The site on this target, stage III sporulation protein D from Oscillospiraceae, poses a mixed chemical problem. It is largely helical, with glutamates and a lysine set among small and aliphatic side chains, so a binder has to cover nonpolar surface while accommodating the charges beside it. The binder here is a 124-residue nanobody (VHH).

Target sequence: MKERAVRLGEYIAEHGATVRSTARVFGISKSTVHKDISARLPAVQPALYEEVKAIIEKNKQERHIRGGMATKRKYAAQRQREQGR

Starting nanobody: QVQLVESGGGLVQAGGSLKVSCAASGRAFSKLSMAWFRQAPGKEREFVSGITFSGRTKYADSVKGRFTISRDNTKNTVSLQMDSLKPEDTAVYYCAASELAGFAGLREENMDYWGQGTQVTVSS

Predicted starting complex, target first:
């Protein structure tokens, strides 16, 4: 069985998820997610932590971009390239 | 701005081995998630294997145990070692890269850069 911090990290890395949406899915507080990610995850899986940190930082800077919105932007860019003149 | 160039494709007998490589030029290779996709004639392009910027790997079920992906951040390359090749592995193999972290960055729809592809042909 995987420790909760690892399960949270894997979910975030798989979906590009925010801390808020992850907390909702797991039924725990945002502060619990933050504590697991910031304190526990780097100790148990440093490589996963680096990915999760990068995703969280990107989500803060583009806070209206989540996996779904990021996918919509890529779709729009890809459709533009495919429609290219 | 990233350019990806595949190499190492060719003709090989079934049961044989082949290594394809992808060289990245441009910025920030160490921050890219990299993947291999393949497309056989008349089929949709499919995921083969990927490696995140931190070194975590993922494989399609059809290649697990036979293919090994690796990256070398000092040479800006990602490689796919393909062992126990089957005729069904015949395809054009494409290298792709994403600026998205994690396994989300390995999805085809999230790829920012694509190589031209290299042909792999496995004869029976």
């Amino acid at each position: 069985m995987k420790e909760r911090a690892v399960r949270l990290g894997e979910y975030i890395a798989e979906h590009g998820a925010t801390v808020r949406s992850t907390a909702r899915v797991f039924g725990i507080s945002k502060s619990t997610v933050h504590k697991d990610i910031s304190a526990r995850l780097p100790a148990v899986q440093p490589a996963l932590y680096e990915e999760v940190k990068a995703i969280i930082e990107k989500n803060k800077q583009e806070r209206h971009i989540r996996g779904g919105m990021a996918t919509k932007r890529k779709y729009a860019a890809q459709r533009q390239r495919e429609q290219g003149r | 701005q990233v350019q990806l160039v595949e190499s190492g494709g060719g003709l090989v007998q079934a049961g044989g081995s082949l290594k394809v490589s992808c060289a990245a030029s441009g910025r920030a290779f160490s921050k890219l998630s990299m993947a291999w996709f393949r497309q056989a004639p008349g089929k949709e392009r499919e995921f083969v294997s990927g490696i995140t910027f931190s070194g975590r790997t993922k494989y399609a079920d059809s290649v697990k145990g036979r293919f090994t992906i690796s990256r070398d951040n000092t040479k800006n390359t990602v490689s796919l070692q393909m062992d126990s090749l089957k005729p069904e592995d015949t395809a054009v193999y494409y290298c792709a890269a994403s600026e998205l972290a994690g396994f989300a960055g390995l999805r085809e729809e999230n790829m920012d850069y694509w190589g031209q592809g290299t042909q792999v042909t496995v004869s029976s």

All structures and outcomes are computed, with each edit's effect on binding judged from a modelled interface rather than measured. Residues are numbered sequentially along each chain, not by an antibody scheme.

At the start, the nanobody's CDR2 loop sits against target Ala47 to Ala54 and also reaches target Glu14. CDR3 meets target Ala13, Glu14, Glu51, Ile55 and Lys58, and its Asp112 pairs with target Lys74. Each step edits the parent, meaning the best design so far, and is compared with it.

## Step 1: Arg56 in CDR2

Changing arginine 56 to phenylalanine is likely a setback for binding. In the parent, Arg56 lies against target Leu48 and Glu51 and forms a salt bridge with the glutamate. The variant cannot be placed on the target with confidence. A ring could cover a leucine but offers a carboxylate no charge, which may explain the loss. The parent stays.

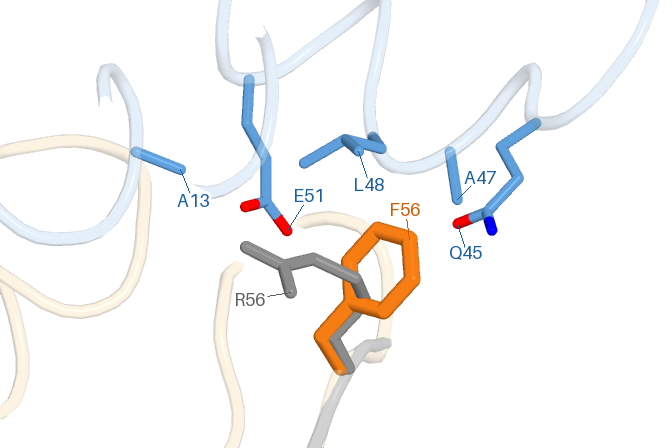
Arginine 56 to phenylalanine, overlaid on the parent's pose near target Leu48 and Glu51, with the old side chain gray, the new one orange and target residues blue. Here and below, any dashes link polar atoms that lie close in one sampled model; only those that persist from model to model count as bonds in the text.

## Step 2: Ala101 in CDR3

The predicted verdict on alanine 101 to phenylalanine is improved binding. The alanine touches target Glu51 and Ile55, whereas the ring rests on Ala54, Ile55 and Lys58. Binder Arg56 also picks up contact with target Ala47. The larger side chain probably covers more nonpolar helix surface, to which the lysine's hydrocarbon stem can contribute. This variant becomes the parent.

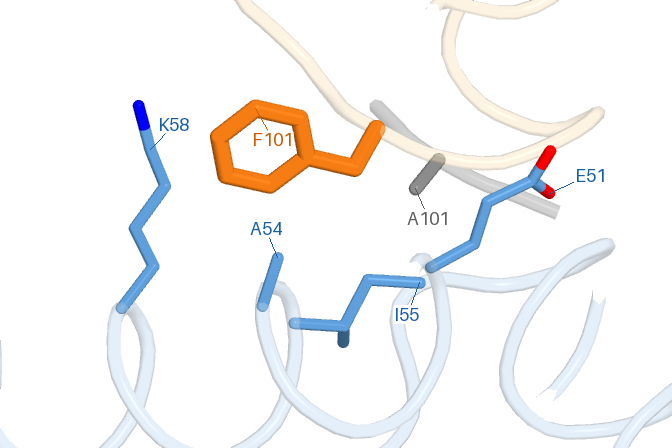
Alanine 101 to phenylalanine, with target Glu51, Ala54, Ile55 and Lys58.

## Step 3: Leu100 in CDR3

The binder with leucine 100 to phenylalanine is predicted to be comparable to the parent. The leucine only grazes target Lys58 and Lys74, and the ring likewise just brushes Lys58 and Gln80. With so little surface in reach, extra bulk seems to have nothing to bury. Leu100 is kept.

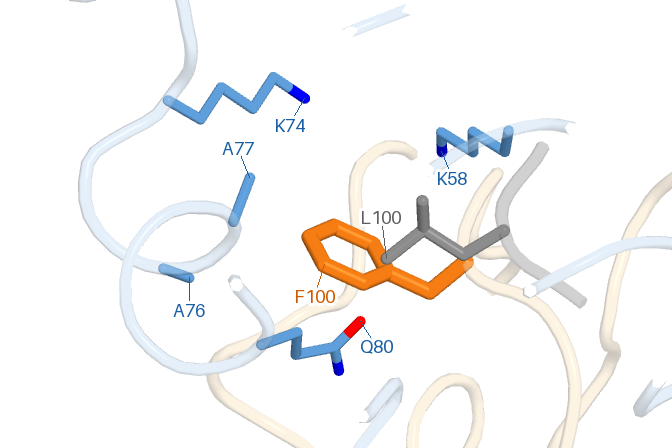
Leucine 100 to phenylalanine, with target Lys58, Lys74 and Gln80.

## Step 4: Phe53 in CDR2

The short version for phenylalanine 53 to tryptophan: likely much worse binding. Phe53 lies across target Glu50, Glu51 and Ala54, where the small alanine can let a flat ring approach the helix closely. With tryptophan, no reliable binding arrangement emerges. The larger double ring may not fit that space, and the edit is dropped.

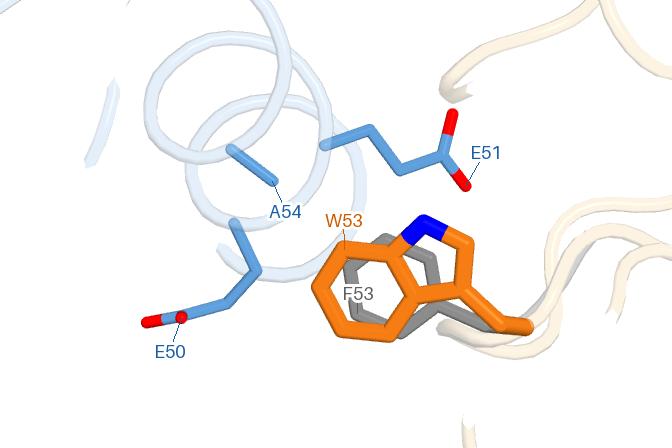
Phenylalanine 53 to tryptophan, overlaid on the parent's pose beside target Glu50, Glu51 and Ala54.

## Step 5: Phe103 in CDR3

Phenylalanine 103 to leucine is annotated as strongly affinity-reducing in the prediction. Phe103 makes a backbone-to-backbone hydrogen bond with target Ala13 and rests against Glu14, while the variant's position on the target is uncertain. Leucine has the same backbone groups, so the ring may matter for its packing or for holding the loop in shape. Phe103 stays.

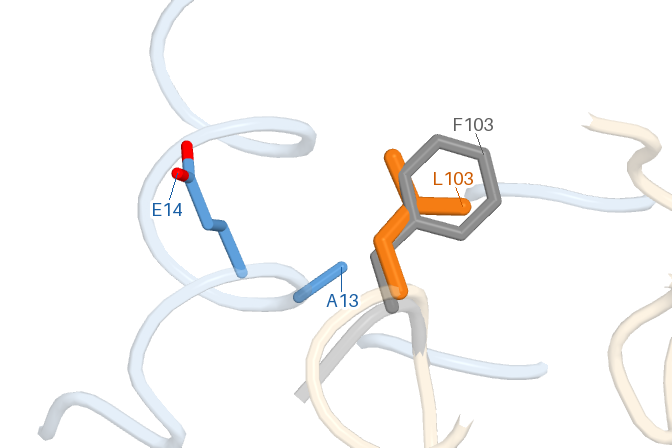
Phenylalanine 103 to leucine, with target Ala13 and Glu14.

## Step 6: Lys58 in CDR2

Flagging lysine 58 to arginine: probably tighter than the parent. Both binder side chains form a salt bridge with target Glu14, so the contacts alone do not explain the gain. Arginine's longer reach and flat guanidinium group may meet the carboxylate with better geometry. The edit is carried forward.

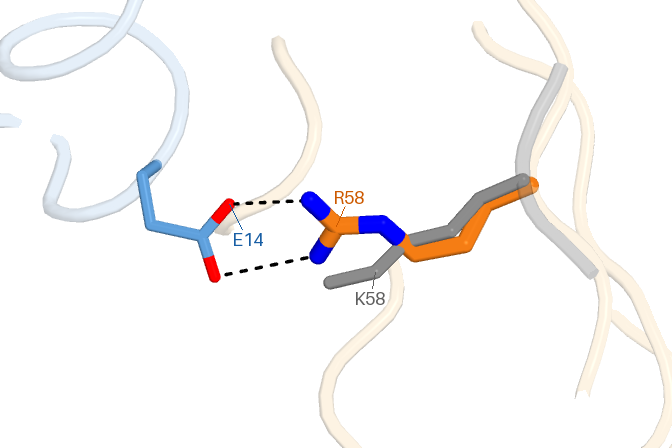
Lysine 58 to arginine, with target Glu14.

## Step 7: Arg107 in CDR3

Arginine 107 to serine is likely a major setback. In this parent Arg107 makes only glancing contact with target Glu14, yet the serine variant yields no trustworthy complex. So light a contact does not account for the loss. The arginine may supply useful positive charge near the glutamate or support CDR3, and it is retained.

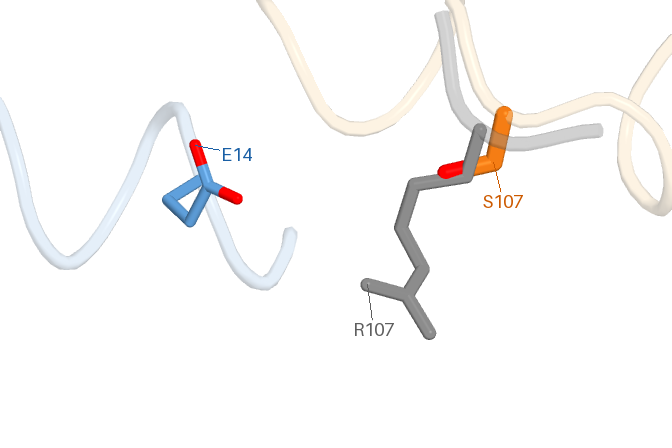
Arginine 107 to serine, with target Glu14.

## Step 8: Ser54 in CDR2

The computed verdict on serine 54 to tyrosine is greatly reduced binding. Ser54 tucks against target Ala47 and Glu51, hydrogen bonding to the alanine's backbone and to the glutamate. The tyrosine variant finds no convincing placement. It keeps a hydroxyl, but at the far end of a bulky ring, probably too distant to make the same bonds. The parent is unchanged.

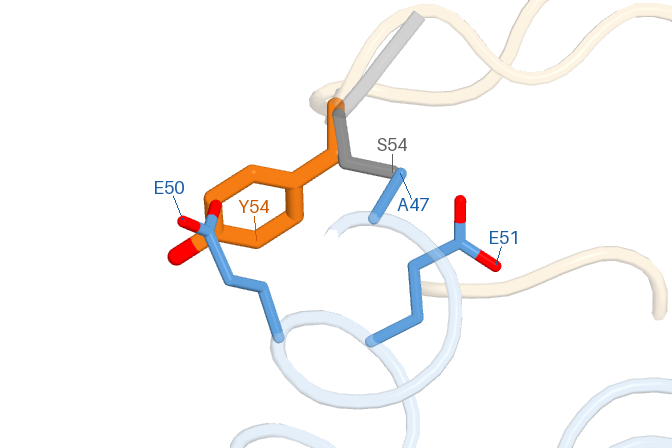
Serine 54 to tyrosine, overlaid on the parent's pose near target Ala47, Glu50 and Glu51.

## Step 9: Phe53 in CDR2

The binder with phenylalanine 53 to arginine is predicted to be far weaker than the parent. Its complex is too uncertain to show what replaces the ring's contacts with target Glu50, Glu51 and Ala54. Although arginine complements the glutamates in charge, this spot appears to depend more on a closely fitting nonpolar shape. Phe53 remains.

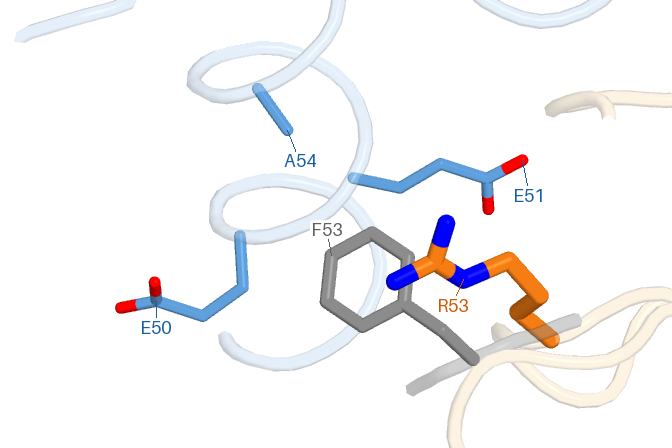
Phenylalanine 53 to arginine, with target Glu50, Glu51 and Ala54.

## Step 10: Ala104 in CDR3

The short version for alanine 104 to phenylalanine: likely much better binding. Ala104 makes a backbone-to-backbone hydrogen bond with target Ala13 and touches His15. Phenylalanine keeps that bond and spreads over Glu14, His15 and Gly16, where the helix gives way to a loop. Glycine has no side chain, which plausibly leaves room for a ring to lie close to the backbone. This variant is the new parent.

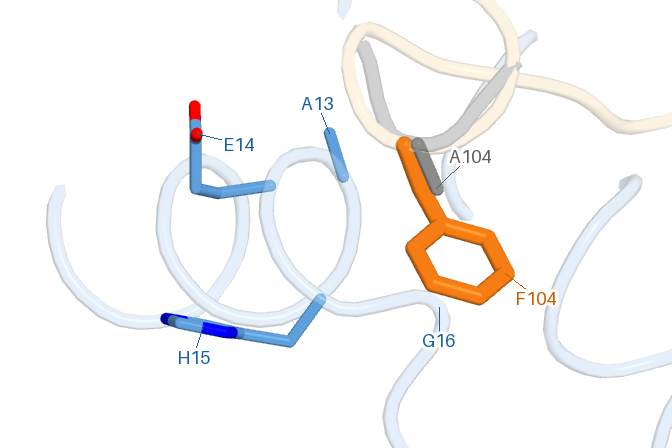
Alanine 104 to phenylalanine, with the old binder overlaid on the new pose beside target Ala13, Glu14, His15 and Gly16.

## Step 11: Arg107 in CDR3

The predicted annotation for arginine 107 to asparagine is strongly affinity-reducing. Arg107 now hydrogen bonds to the backbone of target Glu14, while asparagine keeps no consistent contact with the target. Like serine, it is polar but short and neutral, suggesting that this position needs arginine's reach, its charge or both. The edit is not kept.

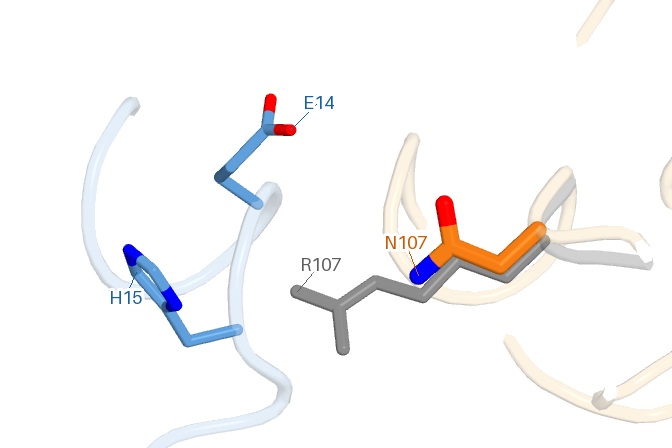
Arginine 107 to asparagine, with target Glu14 and His15.

## Step 12: Arg56 in CDR2

Flagging arginine 56 to tyrosine: probably far looser than the parent. Tyrosine still lies against target Ala47 and Leu48, and adds hydrogen bonds to Gln45 and the Leu48 backbone, but the packing and salt bridge with Glu51 are gone.

The nanobody also shifts on the target. Its Ser54 and Gly102 gain backbone hydrogen bonds to target Glu51, and Ser54 no longer rests on Ala47. As phenylalanine also falls short here, the likely lesson is that these new neutral bonds cannot replace the charge pair. Arg56 stays.

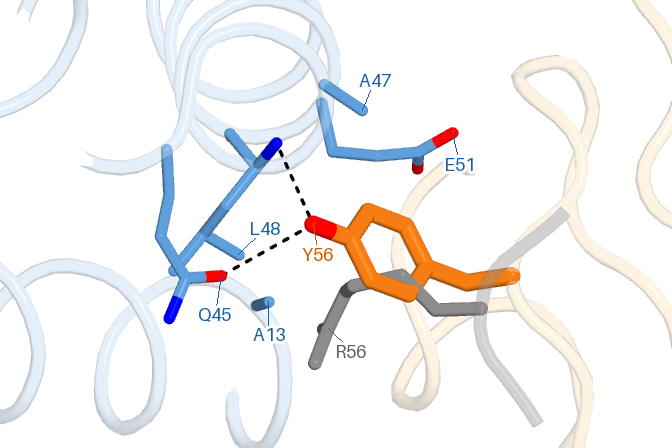
Arginine 56 to tyrosine, with target Gln45, Ala47, Leu48 and Glu51.

## Step 13: Arg58 in CDR2

Arginine 58 to phenylalanine is likely a large setback. The edit removes the binder side chain that forms a salt bridge with target Glu14, and the resulting complex is poorly defined. Lysine and arginine both support that pairing, so positive charge seems to be what the position needs. Arg58 is retained.

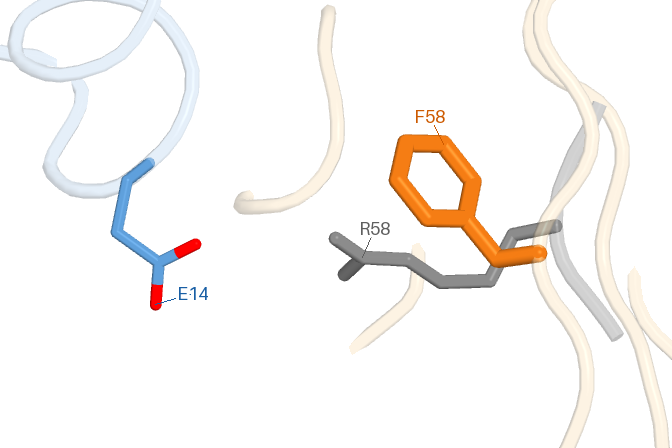
Arginine 58 to phenylalanine, with target Glu14.

## Step 14: Phe53 in CDR2

The modelled verdict on phenylalanine 53 to isoleucine is sharply reduced binding. The parent's ring covers target Glu50, Glu51 and Ala54, whereas the variant has no dependable fit to the target. Isoleucine is nonpolar but shorter and branched. Together with tryptophan and arginine, it suggests a preference for phenylalanine's particular size and flatness. The parent stands.

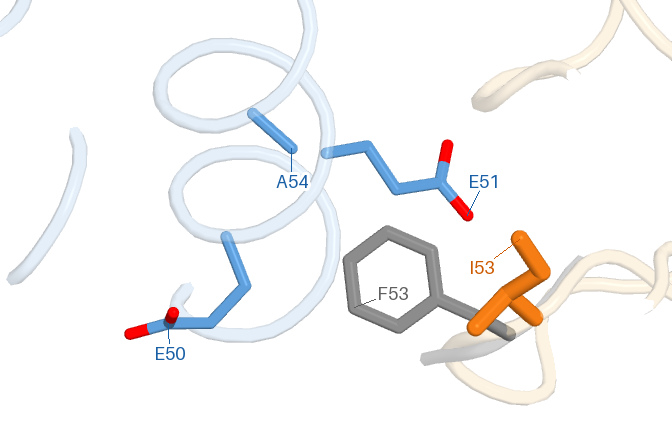
Phenylalanine 53 to isoleucine, with target Glu50, Glu51 and Ala54.

## Step 15: Asp112 in CDR3

The binder with aspartate 112 to glutamate is expected to bind about as well as the parent. The starting design's salt bridge from Asp112 to target Lys74 is absent in this parent, and neither acid holds a lasting contact with the target. A slightly longer side chain of the same charge apparently has little to change. Asp112 is kept.

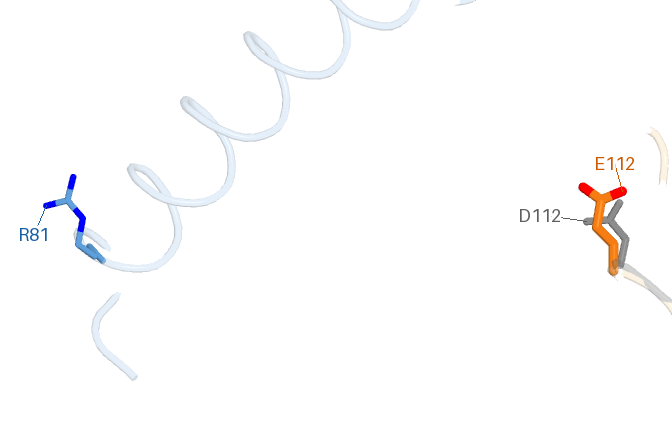
Aspartate 112 to glutamate, with target Arg81.

## Step 16: Ser54 in CDR2

The short version for serine 54 to leucine: likely much worse binding. Leucine has no hydroxyl to reproduce the serine's hydrogen bonding with target Ala47 and Glu51, and where the variant sits is unclear. Both replacements tried here are bulkier than serine, so crowding and lost hydrogen bonds could each contribute. Ser54 stays.

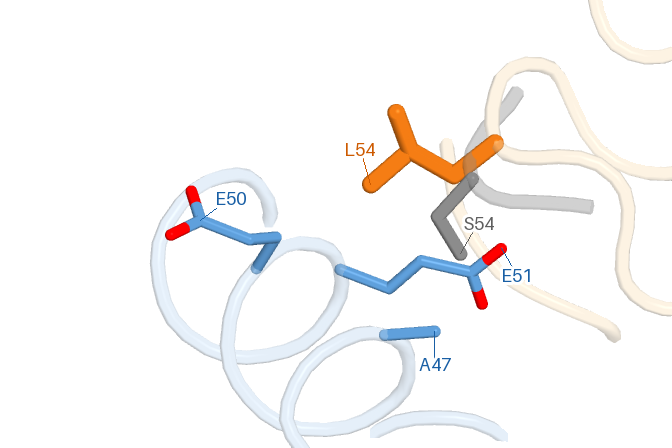
Serine 54 to leucine, overlaid on the parent's pose near target Ala47, Glu50 and Glu51.

## The final design and what the target favors

The best design is the parent from step 10, which carries alanine 101 to phenylalanine, lysine 58 to arginine and alanine 104 to phenylalanine. It is predicted to bind far better than the start, and its interface is modelled with confidence.

Final nanobody: QVQLVESGGGLVQAGGSLKVSCAASGRAFSKLSMAWFRQAPGKEREFVSGITFSGRTRYADSVKGRFTISRDNTKNTVSLQMDSLKPEDTAVYYCAASELFGFFGLREENMDYWGQGTQVTVSS

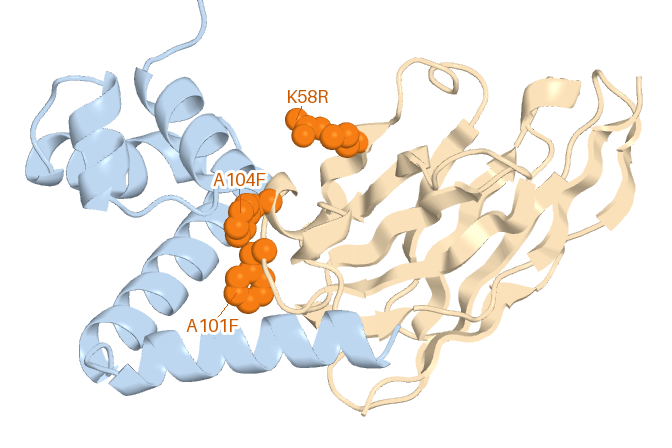
The whole final complex, with the target pale blue, the binder pale orange and the side chains that differ from the start as orange spheres.

The predictions favor positive and small polar side chains facing the target's glutamates. Target Glu51 is met by binder Arg56, Ser54 and the untested Thr52. Target Glu14 pairs with binder position 58, where arginine is preferred to lysine, and its backbone accepts a hydrogen bond from Arg107.

Around those polar contacts, the predictions favor phenylalanine. Binder Phe53 and Phe101 cover the target helix from Glu50 to Lys58. Binder Phe103 and Phe104 hydrogen bond through their backbones to target Ala13, with the Phe104 ring lying over Glu14 to Gly16. The room for added bulk is at the starting alanines 101 and 104, while the edits at the peripheral positions 100 and 112 make little difference.

The changes to avoid, by the same predictions, are aromatics in place of binder Arg56 or Arg58, short neutral residues at 107, bulky ones at 54, and departures from phenylalanine at 53 or 103, even to another nonpolar side chain.